Biochemist: Our target is ParE, the toxin half of the parDE toxin-antitoxin system, here from an uncultured archaeon. The sequence may be one domain of it.
Target: MKRLPNAWVLKMSFRVSFSSDAAEELKALSKSMQLQVLKKIAHLKENPEIGKQLTNLLKNKKSLHVGKYRVVYFVQKEDVVIARIAHRSHVYE
The binder is an antibody Fv, a heavy-chain and a light-chain variable domain, each numbered straight along its own chain.
Starting design: VH: EVQLQESGPGLVKPSETLSLTCTVSGDSYSDYELNWIRQPPGRALEWMGYISYRGRKSYSLSLRSRITISRDTSKNQYSLRLSSVTAADTAMYYCALSNLVIDVSWYWGQGTTVTVSS VL: DIVLTQSPSSLSASVGDRVTITCRASESLGFGRINQFHWFQQKPGKAPKLLIYLTKIDQSGVPSRFSGSGSGTDFTLTISSLQPEDFATYYCQQSFSQPTTFGQGTKLEIK

Predicted structure:
Amino acid sequence: MKRLPNAWVLKMSFRVSFSSDAAEELKALSKSMQLQVLKKIAHLKENPEIGKQLTNLLKNKKSLHVGKYRVVYFVQKEDVVIARIAHRSHVYE
Amino acid sequence: EVQLQESGPGLVKPSETLSLTCTVSGDSYSDYELNWIRQPPGRALEWMGYISYRGRKSYSLSLRSRITISRDTSKNQYSLRLSSVTAADTAMYYCALSNLVIDVSWYWGQGTTVTVSS
Amino acid sequence: DIVLTQSPSSLSASVGDRVTITCRASESLGFGRINQFHWFQQKPGKAPKLLIYLTKIDQSGVPSRFSGSGSGTDFTLTISSLQPEDFATYYCQQSFSQPTTFGQGTKLEIK
């Protein structure tokens, strides 16, 4: 640990924002699945590194798994931007 | 499903402390913030403050000198204390859980009326 | 704190009318993304009910006649064809910046 006891300074949370596409995709889910997705996304506010790193054309993005759905996101400064929320069979197209 | 229920005295004397409890039951609420919101008769909603599951707090500026929001060590119960009450504090008091990602009050209690009167 | 100002403060309308309620934020709630902006309905003696979250996403059980739109500082709630059960007070809320704040309310009355 560093010598600084100011752990509260290190606990800055990220803001979460949704792309227009992700908002439409969230709207299209069942209400139960909407809540499950939002609950999983909440963990990104404290640690955006928990998603799976993507490759190739999506190399600057990560994926959070929620059942059969994937939440594709990236970090921009202090923002976690939710880019897509789609079924695993379609999300990487 | 998450359920919230406010409880406490319906009548409080002027200059005393208003004290309410919100009991939260149901599934997974560690990812929510507990808010207190009041509404004087015939008036608009007024956000009072919140406490996160982990104890982080924020209060409205107008109430900051008189308000305390706390969480029971059992973590299923929350408290509101408002000191030095006057008739202006007569209102319906709600507790509500806000979603961490969107920070919108998703689940509301039914509310409890508090009247400040001699 | 971000102040939300609703317009109008009250209005009278008839069943079947199209109604638009606006809410203006004292500062921008962000650009290029869906805003953290929400609408509630409240009937007398009842807790508020979430209608629309993230500017335009309808909550479970909300009729399709309710829609939301807007960005930046200007947001609207539209009821395309008023029904008798829609006479209530409507509140906007922002959750982009702490502390979260509510508009002063718009009372929708029967004409």
């Amino acid at each position: 640990m560093k010598r600084l006891p100011n752990a509260w300074v290190l606990k800055m949370s990220f803001r979460v924002s949704f792309s227009s596409d992700a908002a439409e995709e969230l709207k299209a889910l069942s209400k139960s699945m909407q809540l499950q997705v939002l609950k999983k996304i909440a963990h990104l506010k404290e640690n955006p590194e928990i998603g799976k790193q993507l490759t190739n054309l999506l190399k600057n993005k990560k994926s959070l798994h929620v059942g059969k759905y994937r939440v594709v996101y990236f970090v921009q400064k202090e923002d976690v931007v939710i880019a897509r929320i789609a079924h695993r069979s379609h999300v990487y197209e | 499903e998450v359920q919230l229920q406010e409880s406490g005295p319906g009548l409080v004397k002027p200059s005393e402390t208003l004290s309410l409890t919100c009991t939260v039951s149901g599934d997974s609420y560690s990812d929510y913030e507990l808010n207190w919101i009041r509404q004087p008769p015939g008036r608009a909603l007024e956000w009072m403050g919140y406490i996160s599951y982990r104890g982080r707090k924020s209060y409205s500026l107008s109430l900051r000198s008189r308000i305390t929001i706390s969480r029971d060590t059992s973590k299923n119960q929350y408290s509101l204390r408002l000191s030095s009450v006057t008739a202006a504090d007569t209102a319906m008091y709600y507790c509500a859980l806000s979603n961490l990602v969107i920070d919108v009050s998703w689940y509301w209690g039914q509310g409890t009326t508090v009247t400040v009167s001699s | 704190d971000i102040v939300l100002t609703q317009s109008p403060s009250s209005l009278s309308a008839s069943v079947g009318d199209r109604v638009t309620i606006t809410c203006r934020a004292s500062e921008s709630l962000g650009f290029g993304r869906i805003n953290q902006f929400h609408w509630f309905q409240q009937k007398p003696g009842k807790a508020p009910k979430l209608l629309i979250y993230l500017t335009k996403i309808d909550q479970s059980g909300v009729p399709s006649r309710f829609s939301g739109s807007g960005s930046g500082t200007d947001f609207t709630l539209t009821i395309s064809s008023l029904q008798p059960e829609d006479f209530a007070t409507y509140y906007c809320q922002q959750s982009f910046s702490q502390p979260t704040t509510f508009g002063q309310g718009t009372k929708l009355e029967i004409k």
Where on ParE does it sit?

Structural biologist: On a largely helical face between the target's S20 and E46, plus nearby strand residues: R15 to F18, F74, Q76 and V81. Greasy spots such as F18, L35, L38 and A42 sit among charged ones: K27, K31, K39 and K45, with E24 and E46. One caution: the complexes are computer models, and the effects on binding are predicted from them, not measured.

Biochemist: The first round joins heavy-chain R54→I/W106→I with light-chain S60→V. R54, in CDR-H2, salt-bridges the target's E46. W106, in CDR-H3, packs on L35 and L38, and S60, in CDR-L2, rests on K31. Is this trio an upgrade?

Structural biologist: No, a downgrade, with predicted binding far weaker, so the starting design remains the best so far. The model can't settle the new side chains, which leaves no new contacts to read. Isoleucine can't carry R54's charge, which may contribute, but no single change can be blamed.

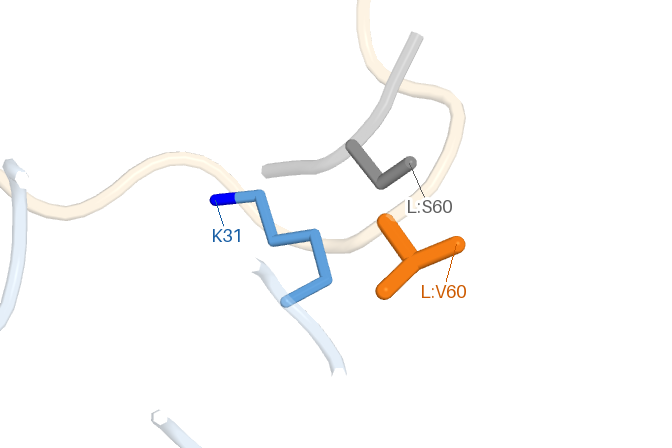
Light-chain S60→V near the target's K31, with the old side chain in gray, the new one in orange and the target residue in blue. Each close-up shows one of several predicted models, with close polar atoms joined by dashes; the description keeps to bonds found in a majority of the models.

Biochemist: Next is heavy-chain R54→F with light-chain R33→G/F96→W. R54 has its salt bridge to E46. R33, in CDR-L1, hydrogen-bonds Q76 and packs on V81, while F96, in CDR-L3, packs on R15. I'm curious whether this leaves the target bound more firmly than the best design so far does.

Structural biologist: Less firmly, and by a wide margin in the prediction, so nothing is carried forward. Again there is no trustworthy placement to inspect. Two positive charges vanish at once, a plausible part of the problem, though the trio can't be untangled.

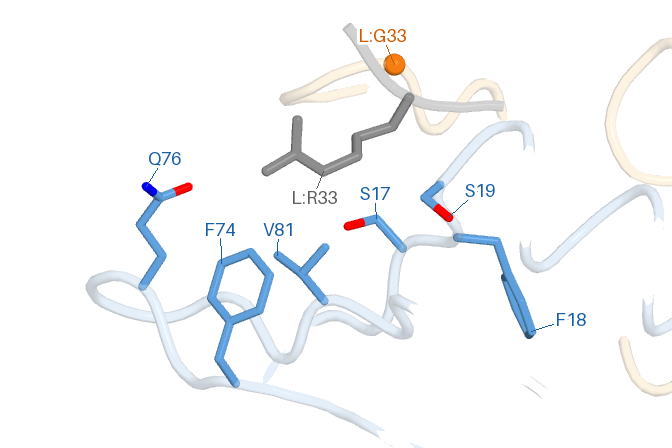
Light-chain R33→G laid onto the earlier design's pose, with the target's S17, F18, S19, F74, Q76 and V81.

Biochemist: Now light-chain R33→Q alone, at the residue that bonds Q76 and packs on V81. What is the impact on binding strength?

Structural biologist: Predicted binding strength decreases, and the drop is large. The best design so far is unchanged. The model offers no reliable contacts for Q33. Glutamine can still hydrogen-bond, but it is shorter and uncharged, so the likely loss is arginine's reach and charge.

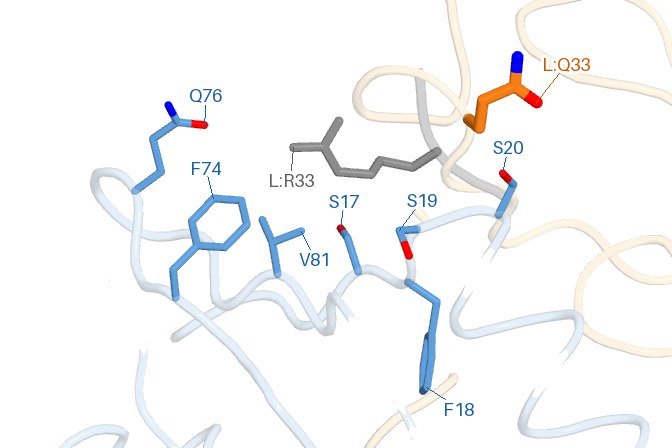
Light-chain R33→Q beside the target's S17, F18, S19, S20, F74, Q76 and V81.

Biochemist: This round has heavy-chain D31→N/L100→F and light-chain L54→M. D31, in CDR-H1, only grazes K39 and H43. L100, in CDR-H3, packs on A42, and L54, in CDR-L2, packs on F18. Stronger or weaker?

Structural biologist: Weaker, by a lot, according to the prediction, and we keep the design we had. No new contacts can be read with confidence. Phenylalanine and methionine are still greasy, so lost greasiness is not an obvious explanation, and the contacts don't show which change matters.

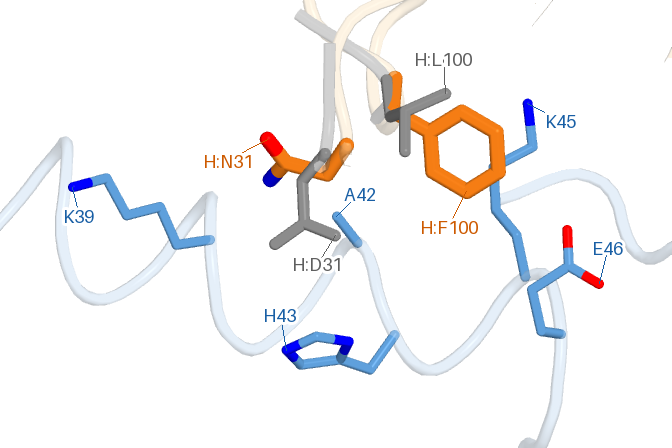
Heavy-chain L100→F and D31→N, with the target's K39, A42, H43, K45 and E46.

Biochemist: Then heavy-chain W106→F with light-chain I57→E/S60→G. W106 packs on L35 and L38, I57, in CDR-L2, on L26 and K27, and S60 on K31. True or false: relative to the best design so far, this would favor binding.

Structural biologist: False; it is predicted to disfavor binding strongly, so all three are dropped. The interface isn't resolved well enough to list replacements. Glutamate puts a charge where isoleucine met L26, which may hurt, but the round doesn't isolate it.

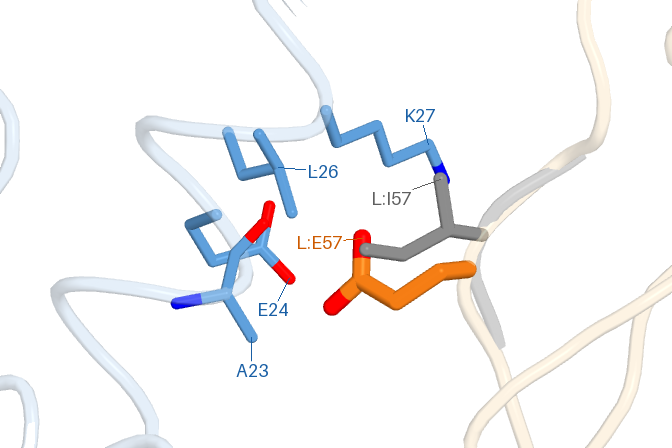
Light-chain I57→E laid onto the earlier design's pose, with the target's A23, E24, L26 and K27.

Biochemist: Heavy-chain D31→E, by itself, lengthens that side chain by one carbon and keeps the charge. D31 has only light contact with K39 and H43. Should the change be avoided?

Structural biologist: In this design, yes: predicted binding drops sharply, and D31 stays. That is surprising for so mild a swap at a residue that does so little. The model finds no dependable position for E31, and the contacts don't explain the result.

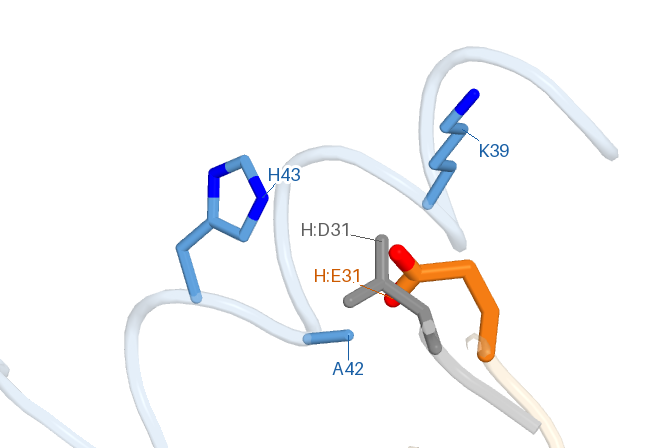
Heavy-chain D31→E near the target's K39, A42 and H43.

Biochemist: Heavy-chain R54→K is another charge-keeping swap, at the residue that salt-bridges E46. Is it an upgrade?

Structural biologist: No, a downgrade, a plain one rather than a drastic one in the prediction. R54 is retained. K54 still salt-bridges E46, but the binder's modelled pose shifts. Perhaps lysine, with a differently shaped charged end, can't hold the same arrangement; the positive charge alone doesn't seem to be enough.

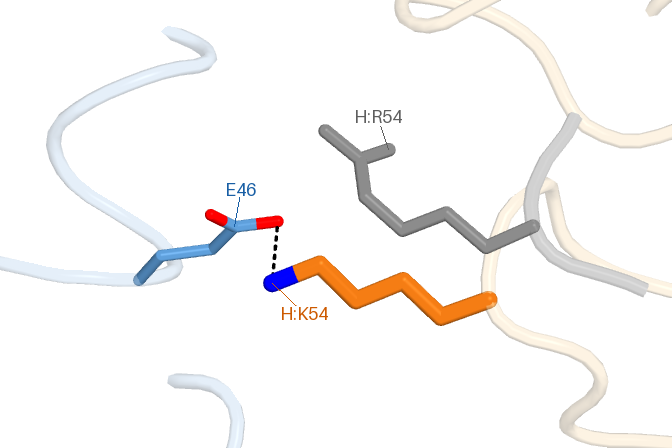
Heavy-chain R54→K facing the target's E46.

Biochemist: Light-chain Y53→S is a framework change beside CDR-L2. Y53 hydrogen-bonds the target's Q34. Would S53 leave the target bound more firmly?

Structural biologist: Far less firmly, the models predict, so Y53 stays. There is no confident placement for S53. Serine keeps a hydroxyl but loses the aromatic ring and its length, so it probably can't fill the same space.

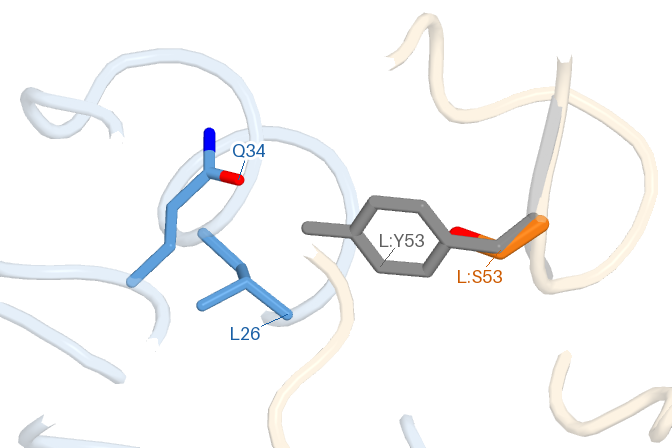
Light-chain Y53→S laid onto the earlier design's pose, with the target's L26 and Q34.

Biochemist: Light-chain K56→F swaps a charged CDR-L2 side chain for an aromatic one. K56 packs on E24 and salt-bridges it. What happens to binding strength?

Structural biologist: It increases, and the predicted gain is large. This becomes the best design so far, and F56 is carried forward. F56 packs on A23, E24 and K27, and its backbone hydrogen-bonds K27. The broader greasy contact probably more than repays the lost salt bridge.

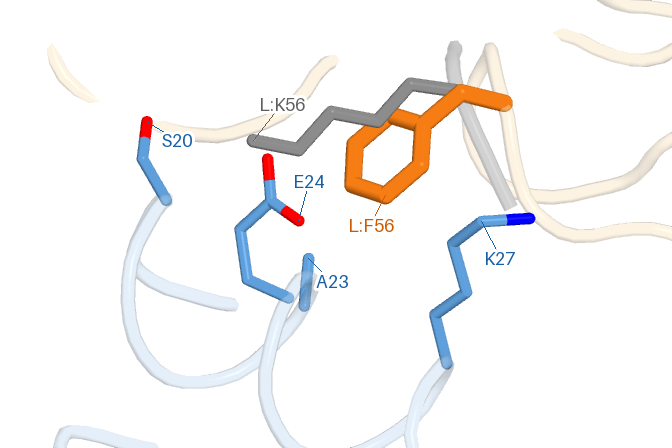
Light-chain K56→F over the target's S20, A23, E24 and K27.

Biochemist: With F56 in place, we take heavy-chain L100→D and light-chain R33→W/Q98→W. L100 packs on A42, and its backbone hydrogen-bonds K45. R33 now bonds S17 and Q76, packs on S17 and V81, and salt-bridges D79. Q98, in CDR-L3, has no steady target contact. Stronger or weaker?

Structural biologist: Weaker, with a large predicted loss, so the F56 design stands. None of the new side chains is placed reliably. Tryptophan has bulk but not arginine's charge, which may matter at position 33, yet L100→D could be costly too.

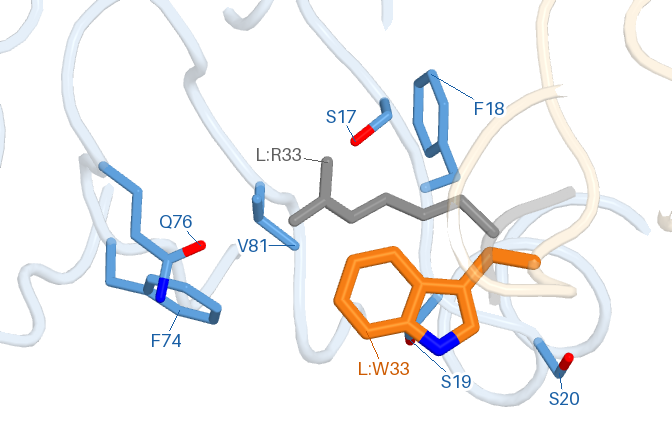
Light-chain R33→W near the target's S17, F18, S19, S20, F74, Q76 and V81.

Biochemist: Heavy-chain D31→E returns, now with light-chain G32→N/I34→V. D31 still barely meets K39 and H43, and G32, in CDR-L1, has no steady contact. I34, also in CDR-L1, packs on A23 and shares a backbone-to-backbone hydrogen bond with F18. True or false: this would favor binding relative to the best design so far.

Structural biologist: True, by a clear predicted margin, and all three changes are carried forward. E31 now packs on K39 and A42. V34 keeps the bond to F18 and packs on S20 and A23, while N32 finds no steady contact. L100 loses its backbone bond to K45. Longer glutamate may reach the target better, but the trio shares the credit, and D31→E alone did badly in the starting design.

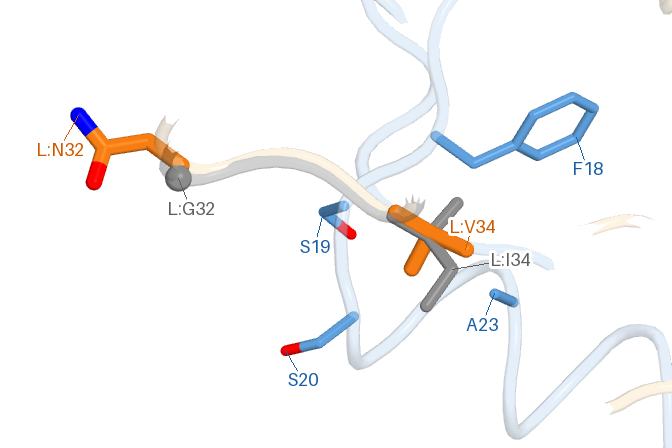
Light-chain I34→V and G32→N, with the target's F18, S19, S20 and A23.

Biochemist: Light-chain R33→P is a single change. R33 packs on S17 and V81 and hydrogen-bonds Q76. Should it be avoided?

Structural biologist: Yes, predicted binding drops steeply, so R33 remains. P33 touches only S20. V34 loses its backbone bond to F18, although L100 regains its own to K45. Proline has neither arginine's charge nor its length, and its rigid ring may disturb the loop.

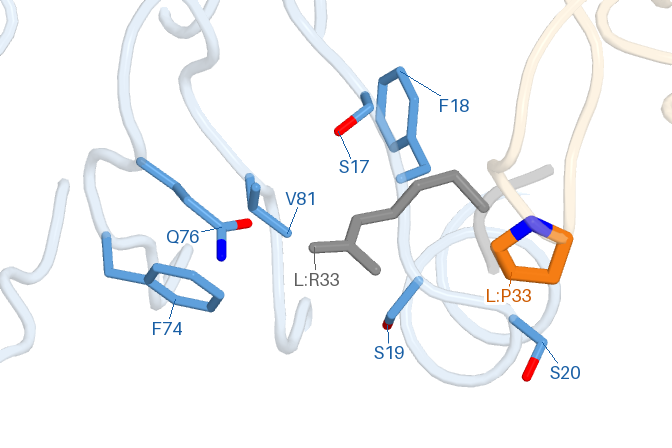
Light-chain R33→P beside the target's S17, F18, S19, S20, F74, Q76 and V81.

Biochemist: Light-chain V34→T keeps nearly the same shape but adds a hydroxyl. V34 packs on S20 and A23 and has that backbone-to-backbone bond with F18. Upgrade?

Structural biologist: No, a downgrade, clear but not extreme in the prediction, and V34 is kept. T34's side chain now hydrogen-bonds the backbone of F18, and the residue packs on F18 and A23. Nearby, R33 loses its packing on S17 and its bond to Q76. A polar group probably suits this snug spot less well.

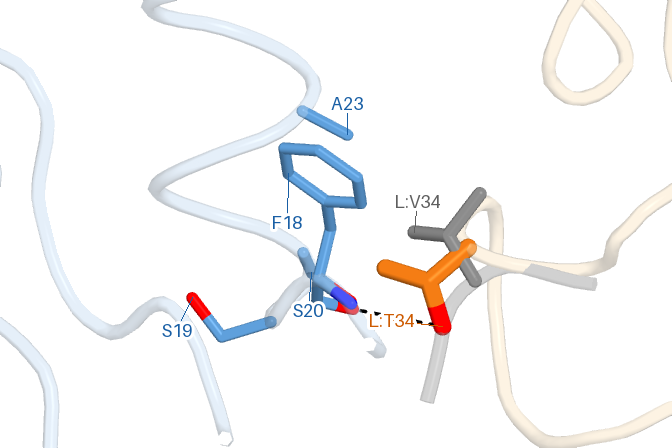
Light-chain V34→T against the target's F18, S19, S20 and A23.

Biochemist: Now heavy-chain E31→Y/V101→M with light-chain I57→R. E31 packs on K39 and A42. V101, in CDR-H3, packs on V16, F18, L38, I41 and A42. I57 packs on A23, L26 and K27. Is the target held more firmly?

Structural biologist: Much less firmly, by prediction, so none of these is adopted. The model can't place the new side chains with confidence. Arginine would bring a positive charge close to K27, a possible penalty, but the other two changes may matter as much.

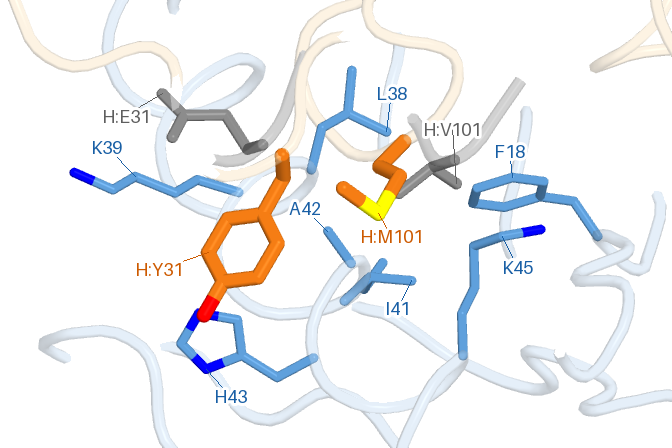
Heavy-chain V101→M and E31→Y laid onto the earlier design's pose, with the target's F18, L38, K39, I41, A42, H43 and K45.

Biochemist: This one is heavy-chain V101→Y/I102→T with light-chain F56→Y. V101 has its five greasy neighbors, and I102, in CDR-H3, just brushes F18. F56 packs on A23, E24 and K27, with its backbone bonded to K27. What is the impact?

Structural biologist: Binding strength is predicted to decrease greatly, and the best design so far holds. No new contacts are dependable. Tyrosine is much larger than valine and may not fit at 101, but the round can't separate that from the other changes.

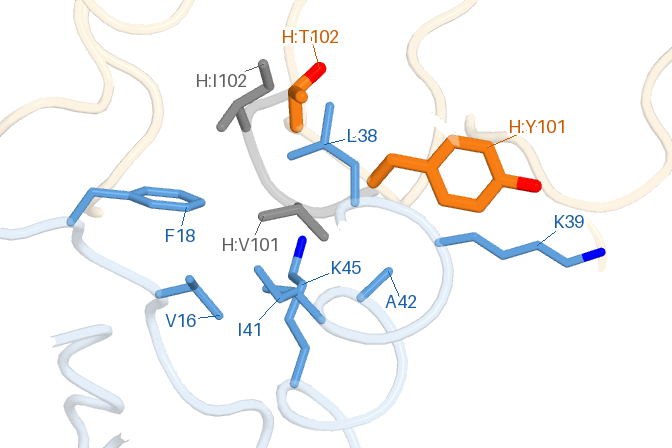
Heavy-chain V101→Y and I102→T, with the target's V16, F18, L38, K39, I41, A42 and K45.

Biochemist: Light-chain D58→Y removes a CDR-L2 acid that salt-bridges K27 and K31. D58's backbone also hydrogen-bonds K31. Stronger or weaker?

Structural biologist: Weaker, and the predicted loss is large, so D58 stays. Y58 keeps only the backbone bond to K31, and F56 loses its backbone bond to K27. The likely cost is the missing negative charge beside two lysines.

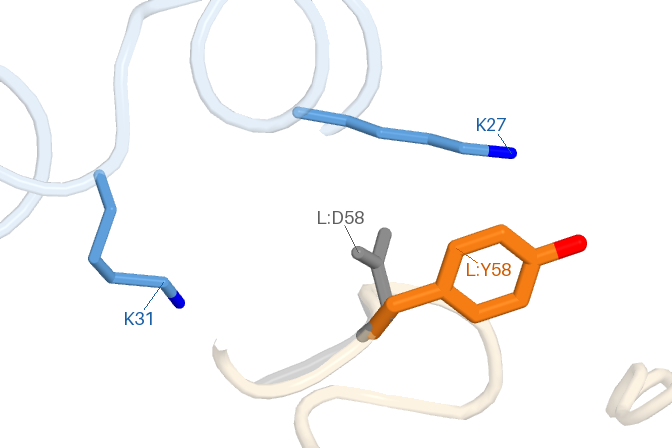
Light-chain D58→Y near the target's K27 and K31.

Biochemist: The light chain takes Y53→E/D58→W/S60→W together. Y53 hydrogen-bonds Q34 and packs on L38, D58 has its lysine contacts, and S60 packs on K31. True or false: this would favor binding.

Structural biologist: False; it is predicted to disfavor binding heavily, and the design is left alone. The new residues have no settled positions. Losing D58's charge again is a reasonable suspect, though not the only one.

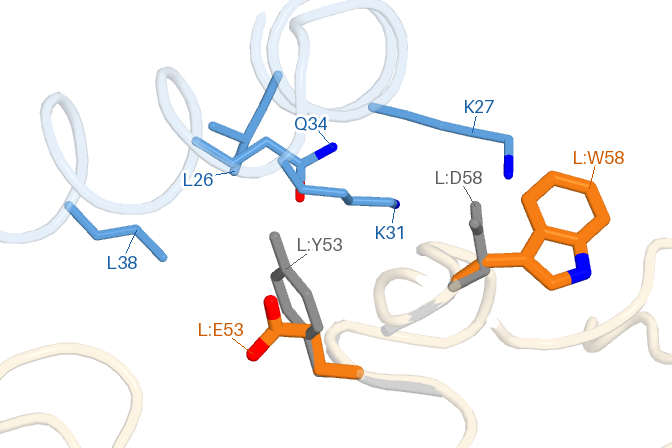
Light-chain D58→W and Y53→E laid onto the earlier design's pose, with the target's L26, K27, K31, Q34 and L38.

Biochemist: Light-chain F96→Y adds a hydroxyl to the CDR-L3 ring that packs on R15. Should it be avoided?

Structural biologist: Not necessarily; it's predicted to be neutral, so F96 simply stays. Y96 hydrogen-bonds R15 through its backbone. Elsewhere, E31 gains a hydrogen bond to H43 and R54 packs on E46. Both residues are aromatic and similar in size, which may be why little changes.

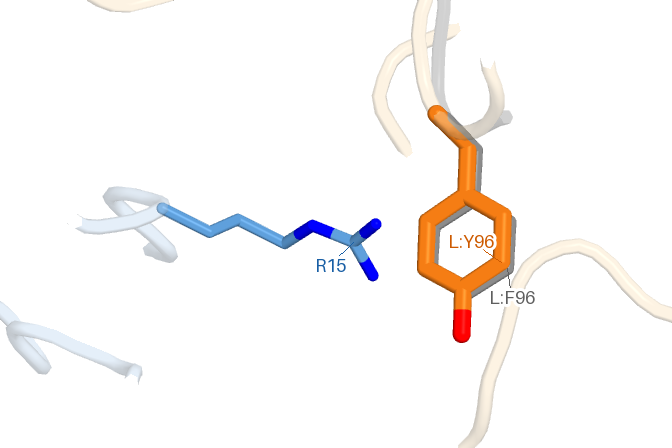
Light-chain F96→Y beside the target's R15.

Biochemist: Which design comes out on top?

Structural biologist: The one carrying light-chain K56→F, G32→N and I34→V with heavy-chain D31→E. Its predicted binding is far stronger than the starting design's.
Best design: VH: EVQLQESGPGLVKPSETLSLTCTVSGDSYSEYELNWIRQPPGRALEWMGYISYRGRKSYSLSLRSRITISRDTSKNQYSLRLSSVTAADTAMYYCALSNLVIDVSWYWGQGTTVTVSS VL: DIVLTQSPSSLSASVGDRVTITCRASESLGFNRVNQFHWFQQKPGKAPKLLIYLTFIDQSGVPSRFSGSGSGTDFTLTISSLQPEDFATYYCQQSFSQPTTFGQGTKLEIK

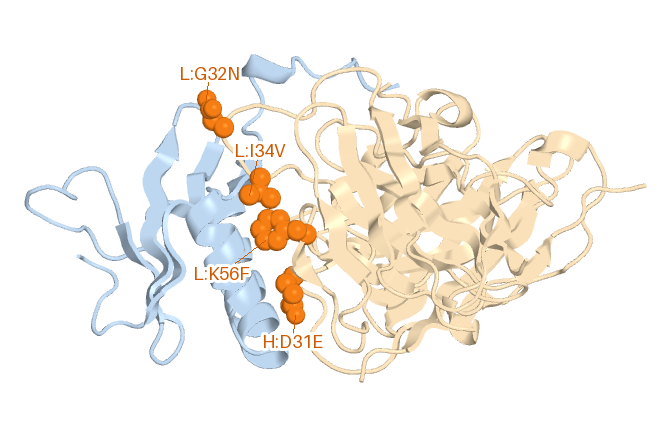
The whole final complex, with the target in pale blue, the binder in pale orange and the side chains that differ from the start as orange spheres.

Biochemist: So what does this target want from a binder?

Structural biologist: On the light chain, the predictions favor a long, charged arginine at 33, near S17, Q76 and V81: glycine, glutamine, tryptophan and proline all do badly, two of them as single changes. They favor phenylalanine over lysine at 56, on A23, E24 and K27. Position 58 wants an acid for K27 and K31, and 53 wants its tyrosine for Q34 and L38. At 34, a small greasy residue looks better than threonine. An aromatic suits 96, where phenylalanine and tyrosine come out level.

On the heavy chain, L100, V101 and W106 cover the greasy strip from L35 to A42. Replacements there, even greasy ones, fail only in groups, so keeping the originals is the cautious choice, not a proven need. The same doubt covers I57 and S60 on the light chain. Arginine beats lysine at heavy-chain 54, though that was tested only in the starting design. Glutamate at 31 depends on its surroundings: poor alone at the start, part of a winning trio later.

What to avoid, then, is removing the charges at light-chain 33 and 58, cutting Y53 down to a small side chain, or putting a polar group at 34. And a familiar contact is no guarantee: K54 kept its salt bridge and was still predicted to bind less well.